The surface that the binder covers is a stretch of strands and neighboring loops on a DUF7352 domain-containing protein from Lachnospiraceae, where nonpolar side chains mix with charged ones. The binder is a nanobody (VHH), with three variable loops, CDR1 to CDR3, on a supporting framework. All structures and effects on binding described here are computed, not measured.

Target sequence: MLIYKEQLPEDTMDVRLLELPFSTVEAARKAVLKIDMQYGTPCMWYQADAEEQCLISGKKNSFLVMAIGTGHDWGHVLSRDGYIGTALLYDGALVLHYFLLEKPNTEKTETEKQETKQ

Starting nanobody: QVQLVESGGGLVQAGGSLRLSCAASGSISDDYSLGWYRQAPGKQREVVATSVFKPFEGYADSVKGRFTISRDNDKNTVDLQMNNLKPEDTADYYCRAKEITPDPNSKKYWGQGTQVTVSS

Co-folded model of the target and the binder:
Amino acid sequence: MLIYKEQLPEDTMDVRLLELPFSTVEAARKAVLKIDMQYGTPCMWYQADAEEQCLISGKKNSFLVMAIGTGHDWGHVLSRDGYIGTALLYDGALVLHYFLLEKPNTEKTETEKQETKQ
Amino acid sequence: QVQLVESGGGLVQAGGSLRLSCAASGSISDDYSLGWYRQAPGKQREVVATSVFKPFEGYADSVKGRFTISRDNDKNTVDLQMNNLKPEDTADYYCRAKEITPDPNSKKYWGQGTQVTVSS
């Protein structure tokens, strides 16, 4: 069992991809241990079990992490289920709330069907 | 390299509308987070609106319901429709593109800005 770290976005309404050894976003969310500042950088610590199939194969999947400042509106992405933690930047002058989400991937199935027929 | 050029700024009376447009010299596919930012004299630049993947669009609280961001990947443009303008919206408006990658230090591209003045 190992604890891993990922750097998070530092600006409100900012997003980043995270390559994580989990098959679902629900598994990734459960694995988050803490959101905190390390030497002025917002970080996510998470635990990956050695028995996880993605970790055993070395395969990682892409997830979307979004930073939302207090009072800013992302509409549909403010679901409580996606919330993984809050960091206080600059001694609290900037407060960012982080959400871990599935990367939208609806085009892959239709594109694969079209490419296969040709 | 992506170059961004804003247009559509000007002088407008309070309650009026403007449409800002941002043209990109390179492809701004769905791999880019696109945004509009503004900076009033003597203040720090602040985010106004951001477009990521559909349906992920975000707005500052001060512009929600009045401003709408839209992107057209075929035309390489991102626009900001600004309705019910207020004197507090007076600022220089900047377009930004940032590639969405696993690199936490993805490159950001900024336009030179377009000025919006809202008179009372």

Residues are numbered sequentially along each chain, without an antibody numbering scheme. Each step changes the nanobody and is compared with the template, the best design so far, which stays in place unless a step improves on it.

## Step 1: Position 100

The change p.Ile100Gly, in CDR3, is disfavored by the calculation. Isoleucine rests against the target's Val15 and Leu17, whereas glycine only grazes Leu17. The backbone hydrogen bonds from binder Thr101 to target Leu17 and from binder Tyr59 to target Asp73 also disappear. The branched, nonpolar side chain probably both covers the strand and steadies the loop.

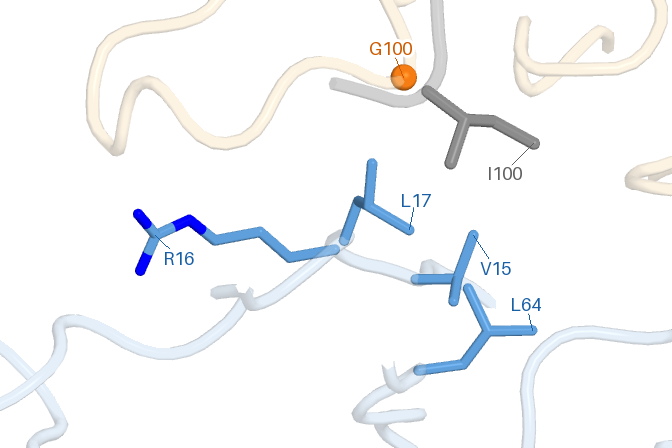
Close-up of p.Ile100Gly with target Val15, Arg16 and Leu17, showing the old side chain in gray, the new in orange and target residues in blue. Throughout, dashed lines are the polar contacts of just the one model drawn; the text counts only contacts that most of the models share.

## Step 2: Positions 58, 59 and 96

The calculation disfavors p.Gly58Arg and p.Tyr59Leu in CDR2, combined with p.Arg96Ser in CDR3. Arg58 lies against the target's Met13, His72, Asp73 and Trp74 and hydrogen-bonds to the Asp73 backbone. However, position 59 loses its own backbone bond to Asp73, and Ser96 gives up a faint contact with target Asp14. New contacts may not repay those they displace.

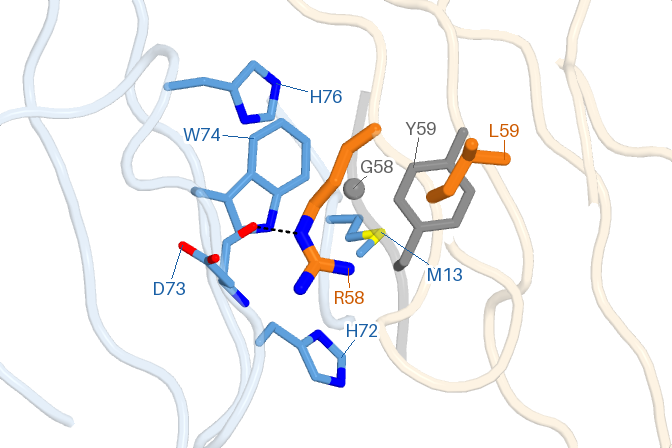
The changes p.Gly58Arg and p.Tyr59Leu beside target Met13, His72, Asp73 and Trp74.

## Step 3: Positions 56, 98 and 102

Together, p.Phe56Pro, p.Lys98Arg and p.Pro102Asn leave the calculation essentially indifferent. In CDR2, Pro56 keeps target Val77, loses Leu101 and Pro104, and gains a backbone hydrogen bond to Trp74. In CDR3, Arg98 preserves the salt bridge to target Asp14, and Asn102 the backbone bond to Arg16. Gains and losses may cancel, and nothing is carried forward.

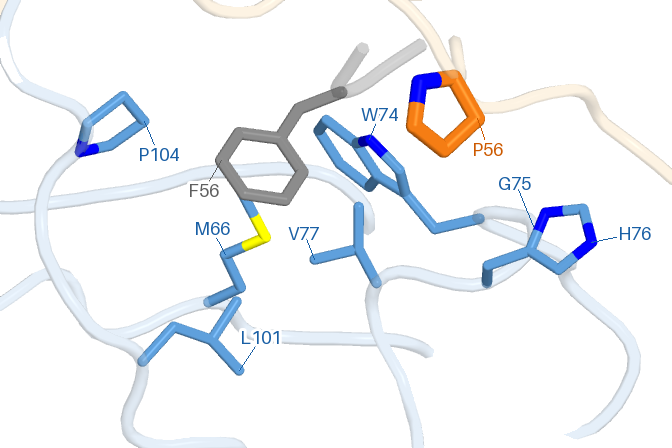
The change p.Phe56Pro with target Trp74, Val77, Leu101 and Pro104.

## Step 4: Positions 33, 102 and 103

The set p.Ser33Leu, p.Pro102Glu and p.Asp103Glu is neither favored nor disfavored. Leu33 in CDR1 gains contact with target Asp14, while position 103 still only brushes Arg16. Glu102 retains proline's contacts but brings a negative charge near target Glu19, which could offset any gain.

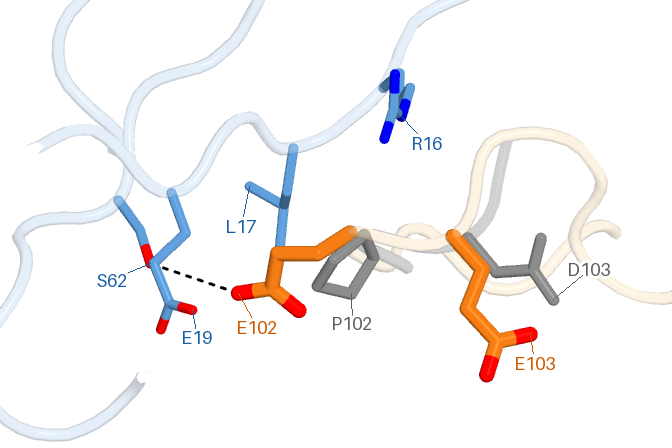
The changes p.Pro102Glu and p.Asp103Glu near target Arg16, Leu17 and Glu19.

## Step 5: Positions 56 and 58

Pairing p.Phe56Thr with p.Gly58Thr gives a design that the calculation disfavors. Thr56 scarcely reaches target Val77 and loses Leu101 and Pro104. Thr58 settles against target Met13, but binder Val52 leaves Trp74. Lost nonpolar contact is a plausible cause, though either change could be responsible.

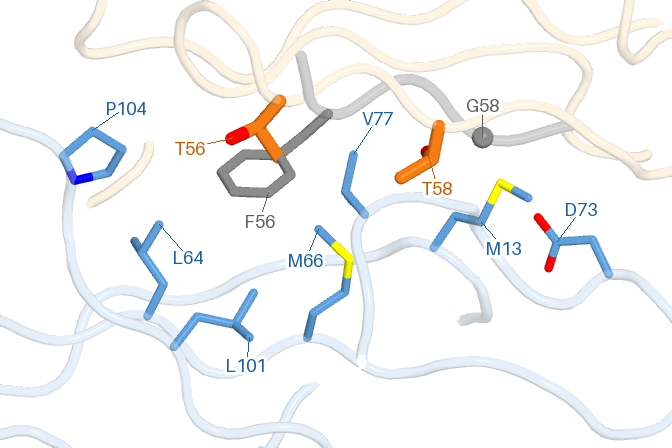
The changes p.Phe56Thr and p.Gly58Thr with target Met13, Val77, Leu101 and Pro104.

## Step 6: Positions 50, 56 and 101

With p.Thr50Ser, p.Phe56Leu and p.Thr101Arg, the design is disfavored. Ser50 in CDR2 still meets the target's Met13 and Trp74, and Leu56 trades Leu101 and Pro104 for Met66 and Trp74. The clearest loss is in CDR3, where Arg101 lacks threonine's backbone hydrogen bond to target Leu17. Threonine's preference for extended backbones may help that pairing.

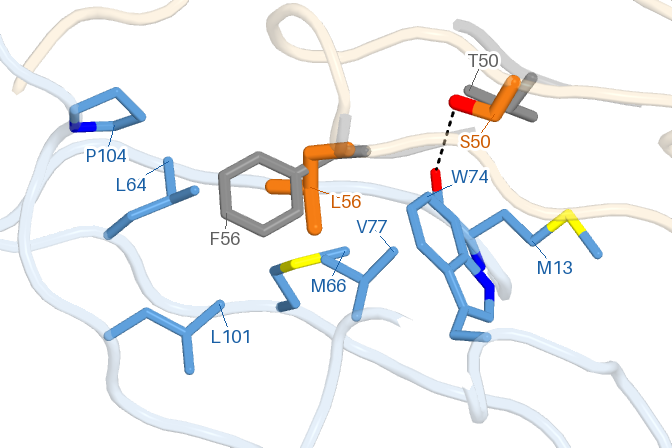
The changes p.Phe56Leu and p.Thr50Ser among target Met13, Met66, Trp74 and Val77.

## Step 7: Positions 57 and 102

The calculation favors p.Glu57Lys with p.Pro102Ser, and both enter the template. Ser102 keeps proline's backbone bond to target Arg16 and its contacts with Leu17 and Glu19. Position 57 in CDR2 only skims target Asp73 and Trp74, before and after. Reversing its charge near Asp73 might help, but the contacts do not explain the gain.

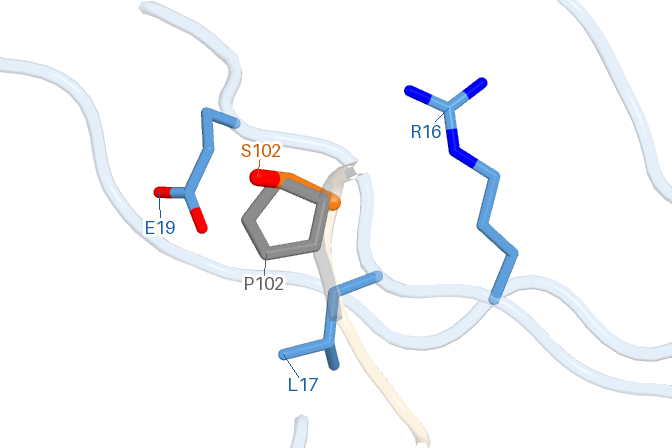
The change p.Pro102Ser beside target Arg16, Leu17 and Glu19.

## Step 8: Position 56

On its own, p.Phe56Met makes no appreciable difference to the calculation. In the current template, phenylalanine touches the target's Leu64, Met66, Trp74, Val77, Leu101 and Pro104. Methionine retains Leu64, Met66 and Val77, suggesting that this nonpolar patch does not require an aromatic ring. Phe56 stays.

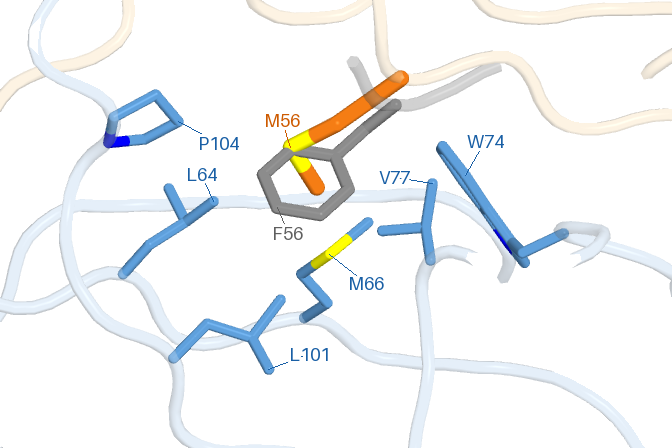
The change p.Phe56Met with target Leu64, Met66, Trp74 and Val77.

## Step 9: Position 50

The single change p.Thr50Trp is disfavored by the calculation. Tryptophan meets the target's Met13 and Trp74 just as threonine does, but binder Val52 and Phe56 both lose Trp74. The large ring seems to crowd its neighbors away from the target.

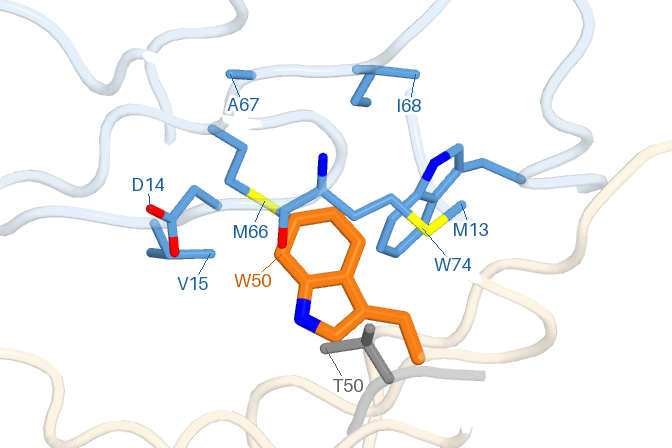
The change p.Thr50Trp near target Met13 and Trp74.

## Step 10: Positions 53, 54 and 59

Three CDR2 changes, p.Phe53Tyr, p.Lys54Leu and p.Tyr59Gly, are jointly favored and form the new template. Tyr53 covers the target's Leu64, Lys103 and Pro104 as phenylalanine does, and position 54 makes no lasting contact in either form. Gly59 keeps the backbone bond to target Asp73, which evidently does not need the tyrosine ring. Elsewhere, binder Arg96 gains a salt bridge to Asp14, while framework Asp61 comes near the like-charged Asp73. No single change can take the credit.

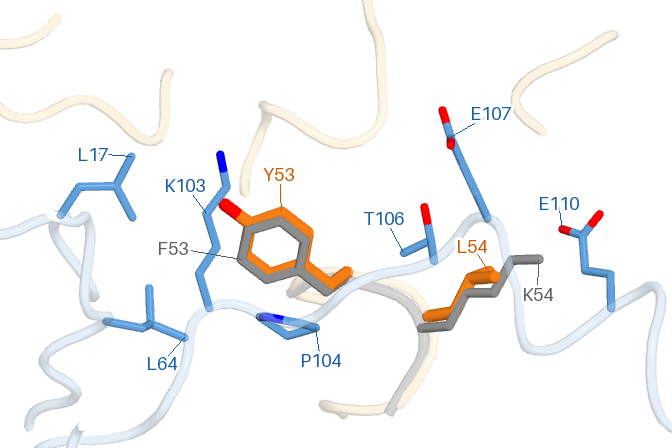
The changes p.Phe53Tyr and p.Lys54Leu with target Leu64, Lys103 and Pro104.

## Step 11: Positions 50 and 104

The calculation strongly disfavors p.Thr50Tyr with p.Pro104Arg. In CDR3, Arg104 leaves target Arg16 but adds a hydrogen bond to Gln7 and a salt bridge to Glu10. Tyr50 adds contact with target Met13, yet binder Phe56 loses Met66 and Asp61 loses its backbone bond to Gly71. Bulk at position 50 may again be disruptive, although removing a rigid proline could also matter.

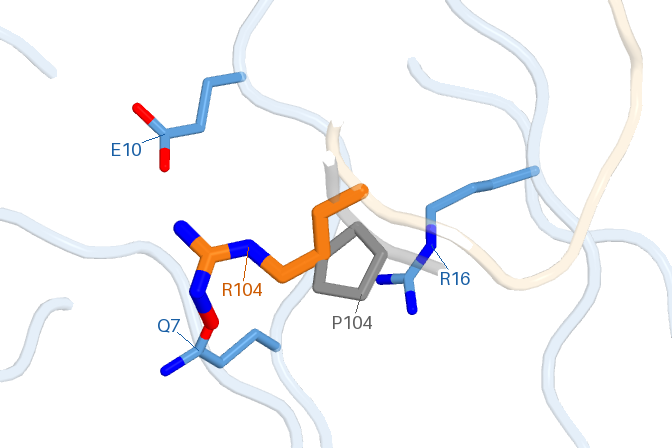
The change p.Pro104Arg with target Gln7, Glu10 and Arg16.

## Step 12: Positions 53, 102 and 103

Combining p.Tyr53His, p.Ser102Met and p.Asp103Arg is heavily disfavored. The smaller, more polar His53 keeps target Pro104 but loses Leu64 and Lys103, and the nanobody shifts on the target. Met102 preserves serine's contacts, while Arg103 puts a positive charge at the fringe of target Arg16. Reduced packing and repulsion could both contribute.

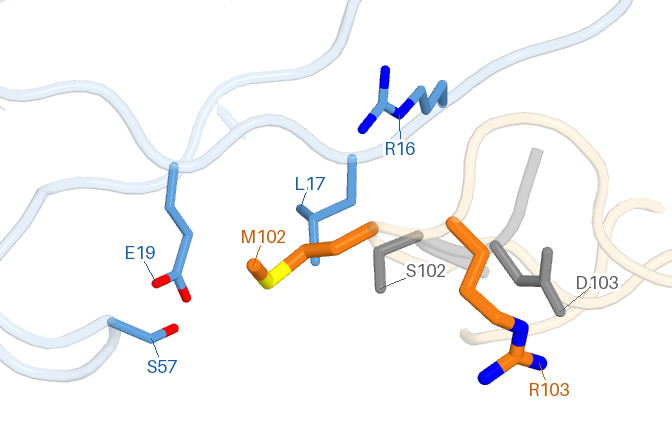
The changes p.Ser102Met and p.Asp103Arg near target Arg16, Leu17 and Glu19.

## Step 13: Position 98

The change p.Lys98Tyr is favored by the calculation and joins the template. Lysine's salt bridge to target Asp14 gives way to a hydrogen bond from tyrosine to the backbone of Val15. The gain comes even though binder Ser102 and Pro104 lose contacts with Arg16, and Lys108 loses its bridge to Asp11. Since binder Arg96 already pairs with Asp14, the lysine may have been dispensable.

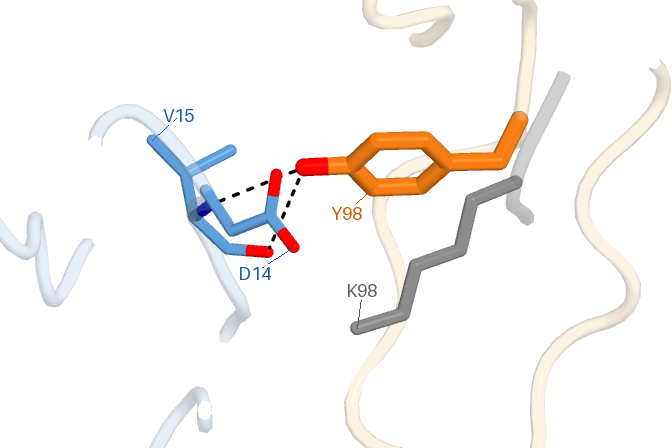
The change p.Lys98Tyr beside target Asp14 and Val15.

## Step 14: Positions 50, 57 and 108

A design carrying p.Thr50Tyr, p.Lys57Ser and p.Lys108Arg is disfavored by a wide margin. Faint contacts become definite ones: Ser57 hydrogen-bonds to target Thr116, and Arg108 in CDR3 forms a salt bridge to Asp14. Tyr50 again reaches target Met13, and binder Asp61 again loses contact with Gly71. The parallel with step 11 casts suspicion on Tyr50 without isolating it.

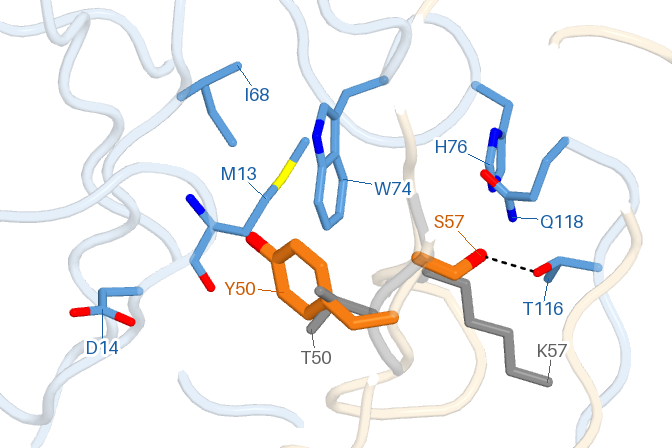
The changes p.Lys57Ser and p.Thr50Tyr with target Met13, Trp74 and Thr116.

## Step 15: Positions 53, 59 and 98

The calculation sharply disfavors p.Tyr53Phe, p.Gly59Tyr and p.Tyr98Lys, which restore three starting residues. Phe53 lacks tyrosine's contacts with target Lys103 and Thr106, and Lys98 exchanges the Val15 hydrogen bond for the Asp14 salt bridge. Tyr59 keeps its backbone bond to Asp73, but the nanobody moves, and framework Val47 and Asp61 lose their holds on target His72 and Gly71. This supports the template's three residues as a group.

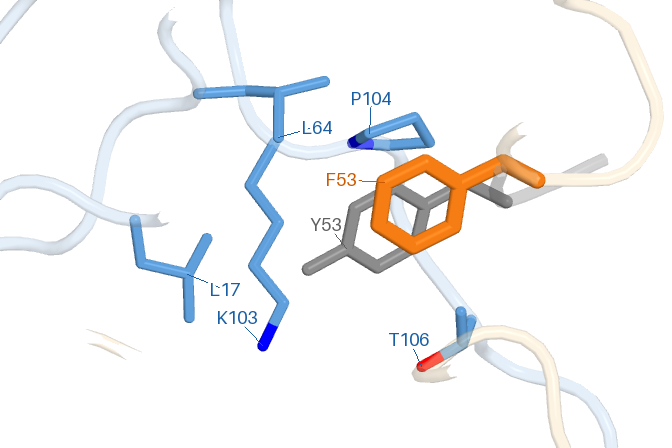
The change p.Tyr53Phe with target Leu64, Lys103, Pro104 and Thr106.

## Step 16: Positions 96 and 102

The CDR3 pair p.Arg96Tyr and p.Ser102Gly is strongly disfavored. Tyr96 cannot form arginine's salt bridge to target Asp14, and Gly102 all but loses Leu17. Binder Lys108 takes up a bridge to Asp14, so lost charge pairing is an incomplete explanation. Glycine may also loosen the loop.

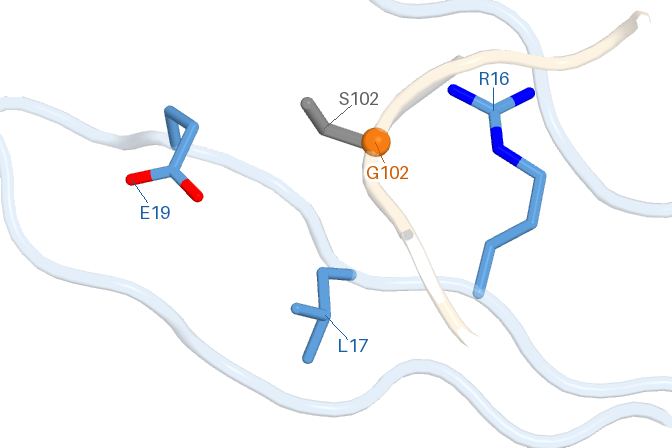
The change p.Ser102Gly near target Arg16, Leu17 and Glu19.

## Step 17: Positions 53, 59 and 104

For p.Tyr53Asn, p.Gly59Glu and p.Pro104Val, the calculation is markedly unfavorable. Asn53 retains only a glancing contact with target Pro104, and Glu59 loses the backbone bond to Asp73. Val104 keeps target Gln7 and adds Arg16, but the nanobody shifts, with binder Val52 leaving Val15 and Trp74. The weakened CDR2 contacts are the likeliest cause.

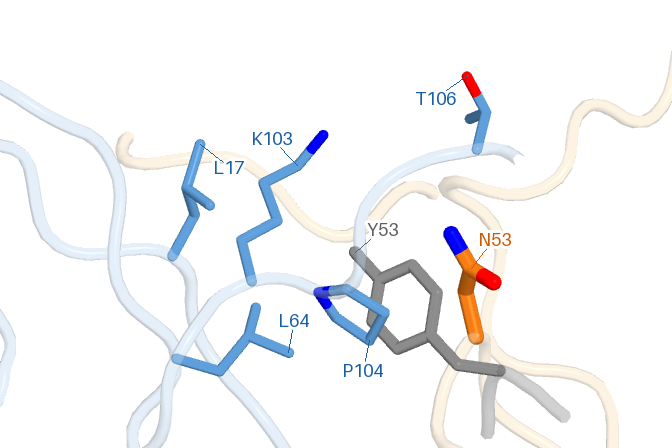
The change p.Tyr53Asn with target Leu64, Lys103, Pro104 and Thr106.

## Step 18: Positions 53, 55 and 101

The combination of p.Tyr53Leu, p.Pro55Leu and p.Thr101Ser is disfavored by the calculation. Leu53 holds the target's Leu64 and Pro104 but misses Lys103 and Thr106. Leu55 in CDR2 gains target Pro104, and Ser101 preserves the backbone bond to Leu17. Leucine at 53 appears to cover the nonpolar part of the site without tyrosine's reach, though the other changes may contribute.

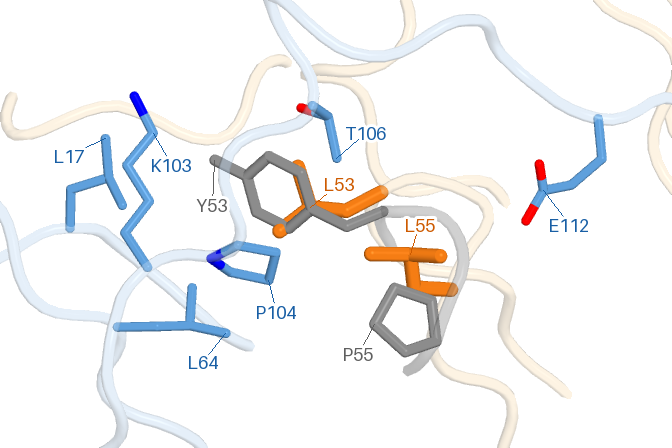
The changes p.Tyr53Leu and p.Pro55Leu with target Leu64, Lys103, Pro104 and Thr106.

## What this target wants from a binder

The best design is the template from step 13, carrying p.Phe53Tyr, p.Lys54Leu, p.Glu57Lys, p.Tyr59Gly, p.Lys98Tyr and p.Pro102Ser. The calculation strongly favors it over the starting nanobody and models its interface with confidence.

Final nanobody: QVQLVESGGGLVQAGGSLRLSCAASGSISDDYSLGWYRQAPGKQREVVATSVYLPFKGGADSVKGRFTISRDNDKNTVDLQMNNLKPEDTADYYCRAYEITSDPNSKKYWGQGTQVTVSS

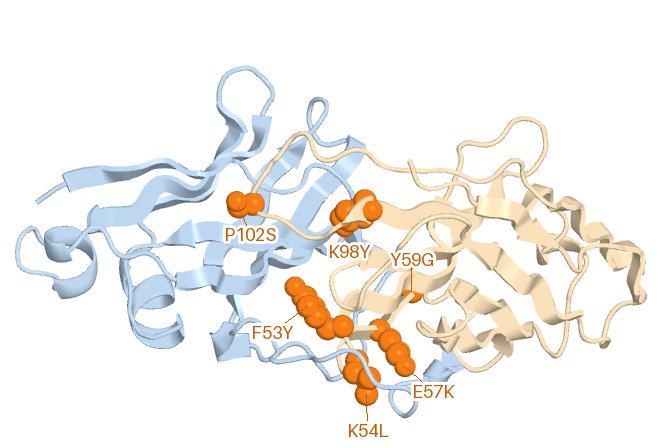
The final complex, with the target in pale blue, the binder in pale orange and side chains that differ from the start as orange spheres.

Along the target strand from Asp14 to Leu17, the predictions favor a CDR3 with a nonpolar side chain at 100, as in isoleucine, and a backbone hydrogen bond from 101. Tyrosine is preferred to lysine at 98, where it bonds to the Val15 backbone, with Arg96 supplying a positive partner for Asp14. Position 102 accepts several side chains.

In CDR2, the predictions favor tyrosine at 53, spanning target Leu64, Lys103, Pro104 and Thr106, although it was never tested alone. Phenylalanine or methionine at 56 suits the nonpolar patch of Leu64, Met66 and Val77. The modest side chains of Thr50 and Val52 fit against target Trp74, while Gly59 and framework Asp61 pair through their backbones with Asp73 and Gly71.

The predictions argue against bulky rings at 50 and glycine at 100 and, less certainly, against shorter side chains at 53 or larger ones at 58. Above all, they discourage adding a hydrogen bond or salt bridge at the expense of neighboring packing and backbone pairing.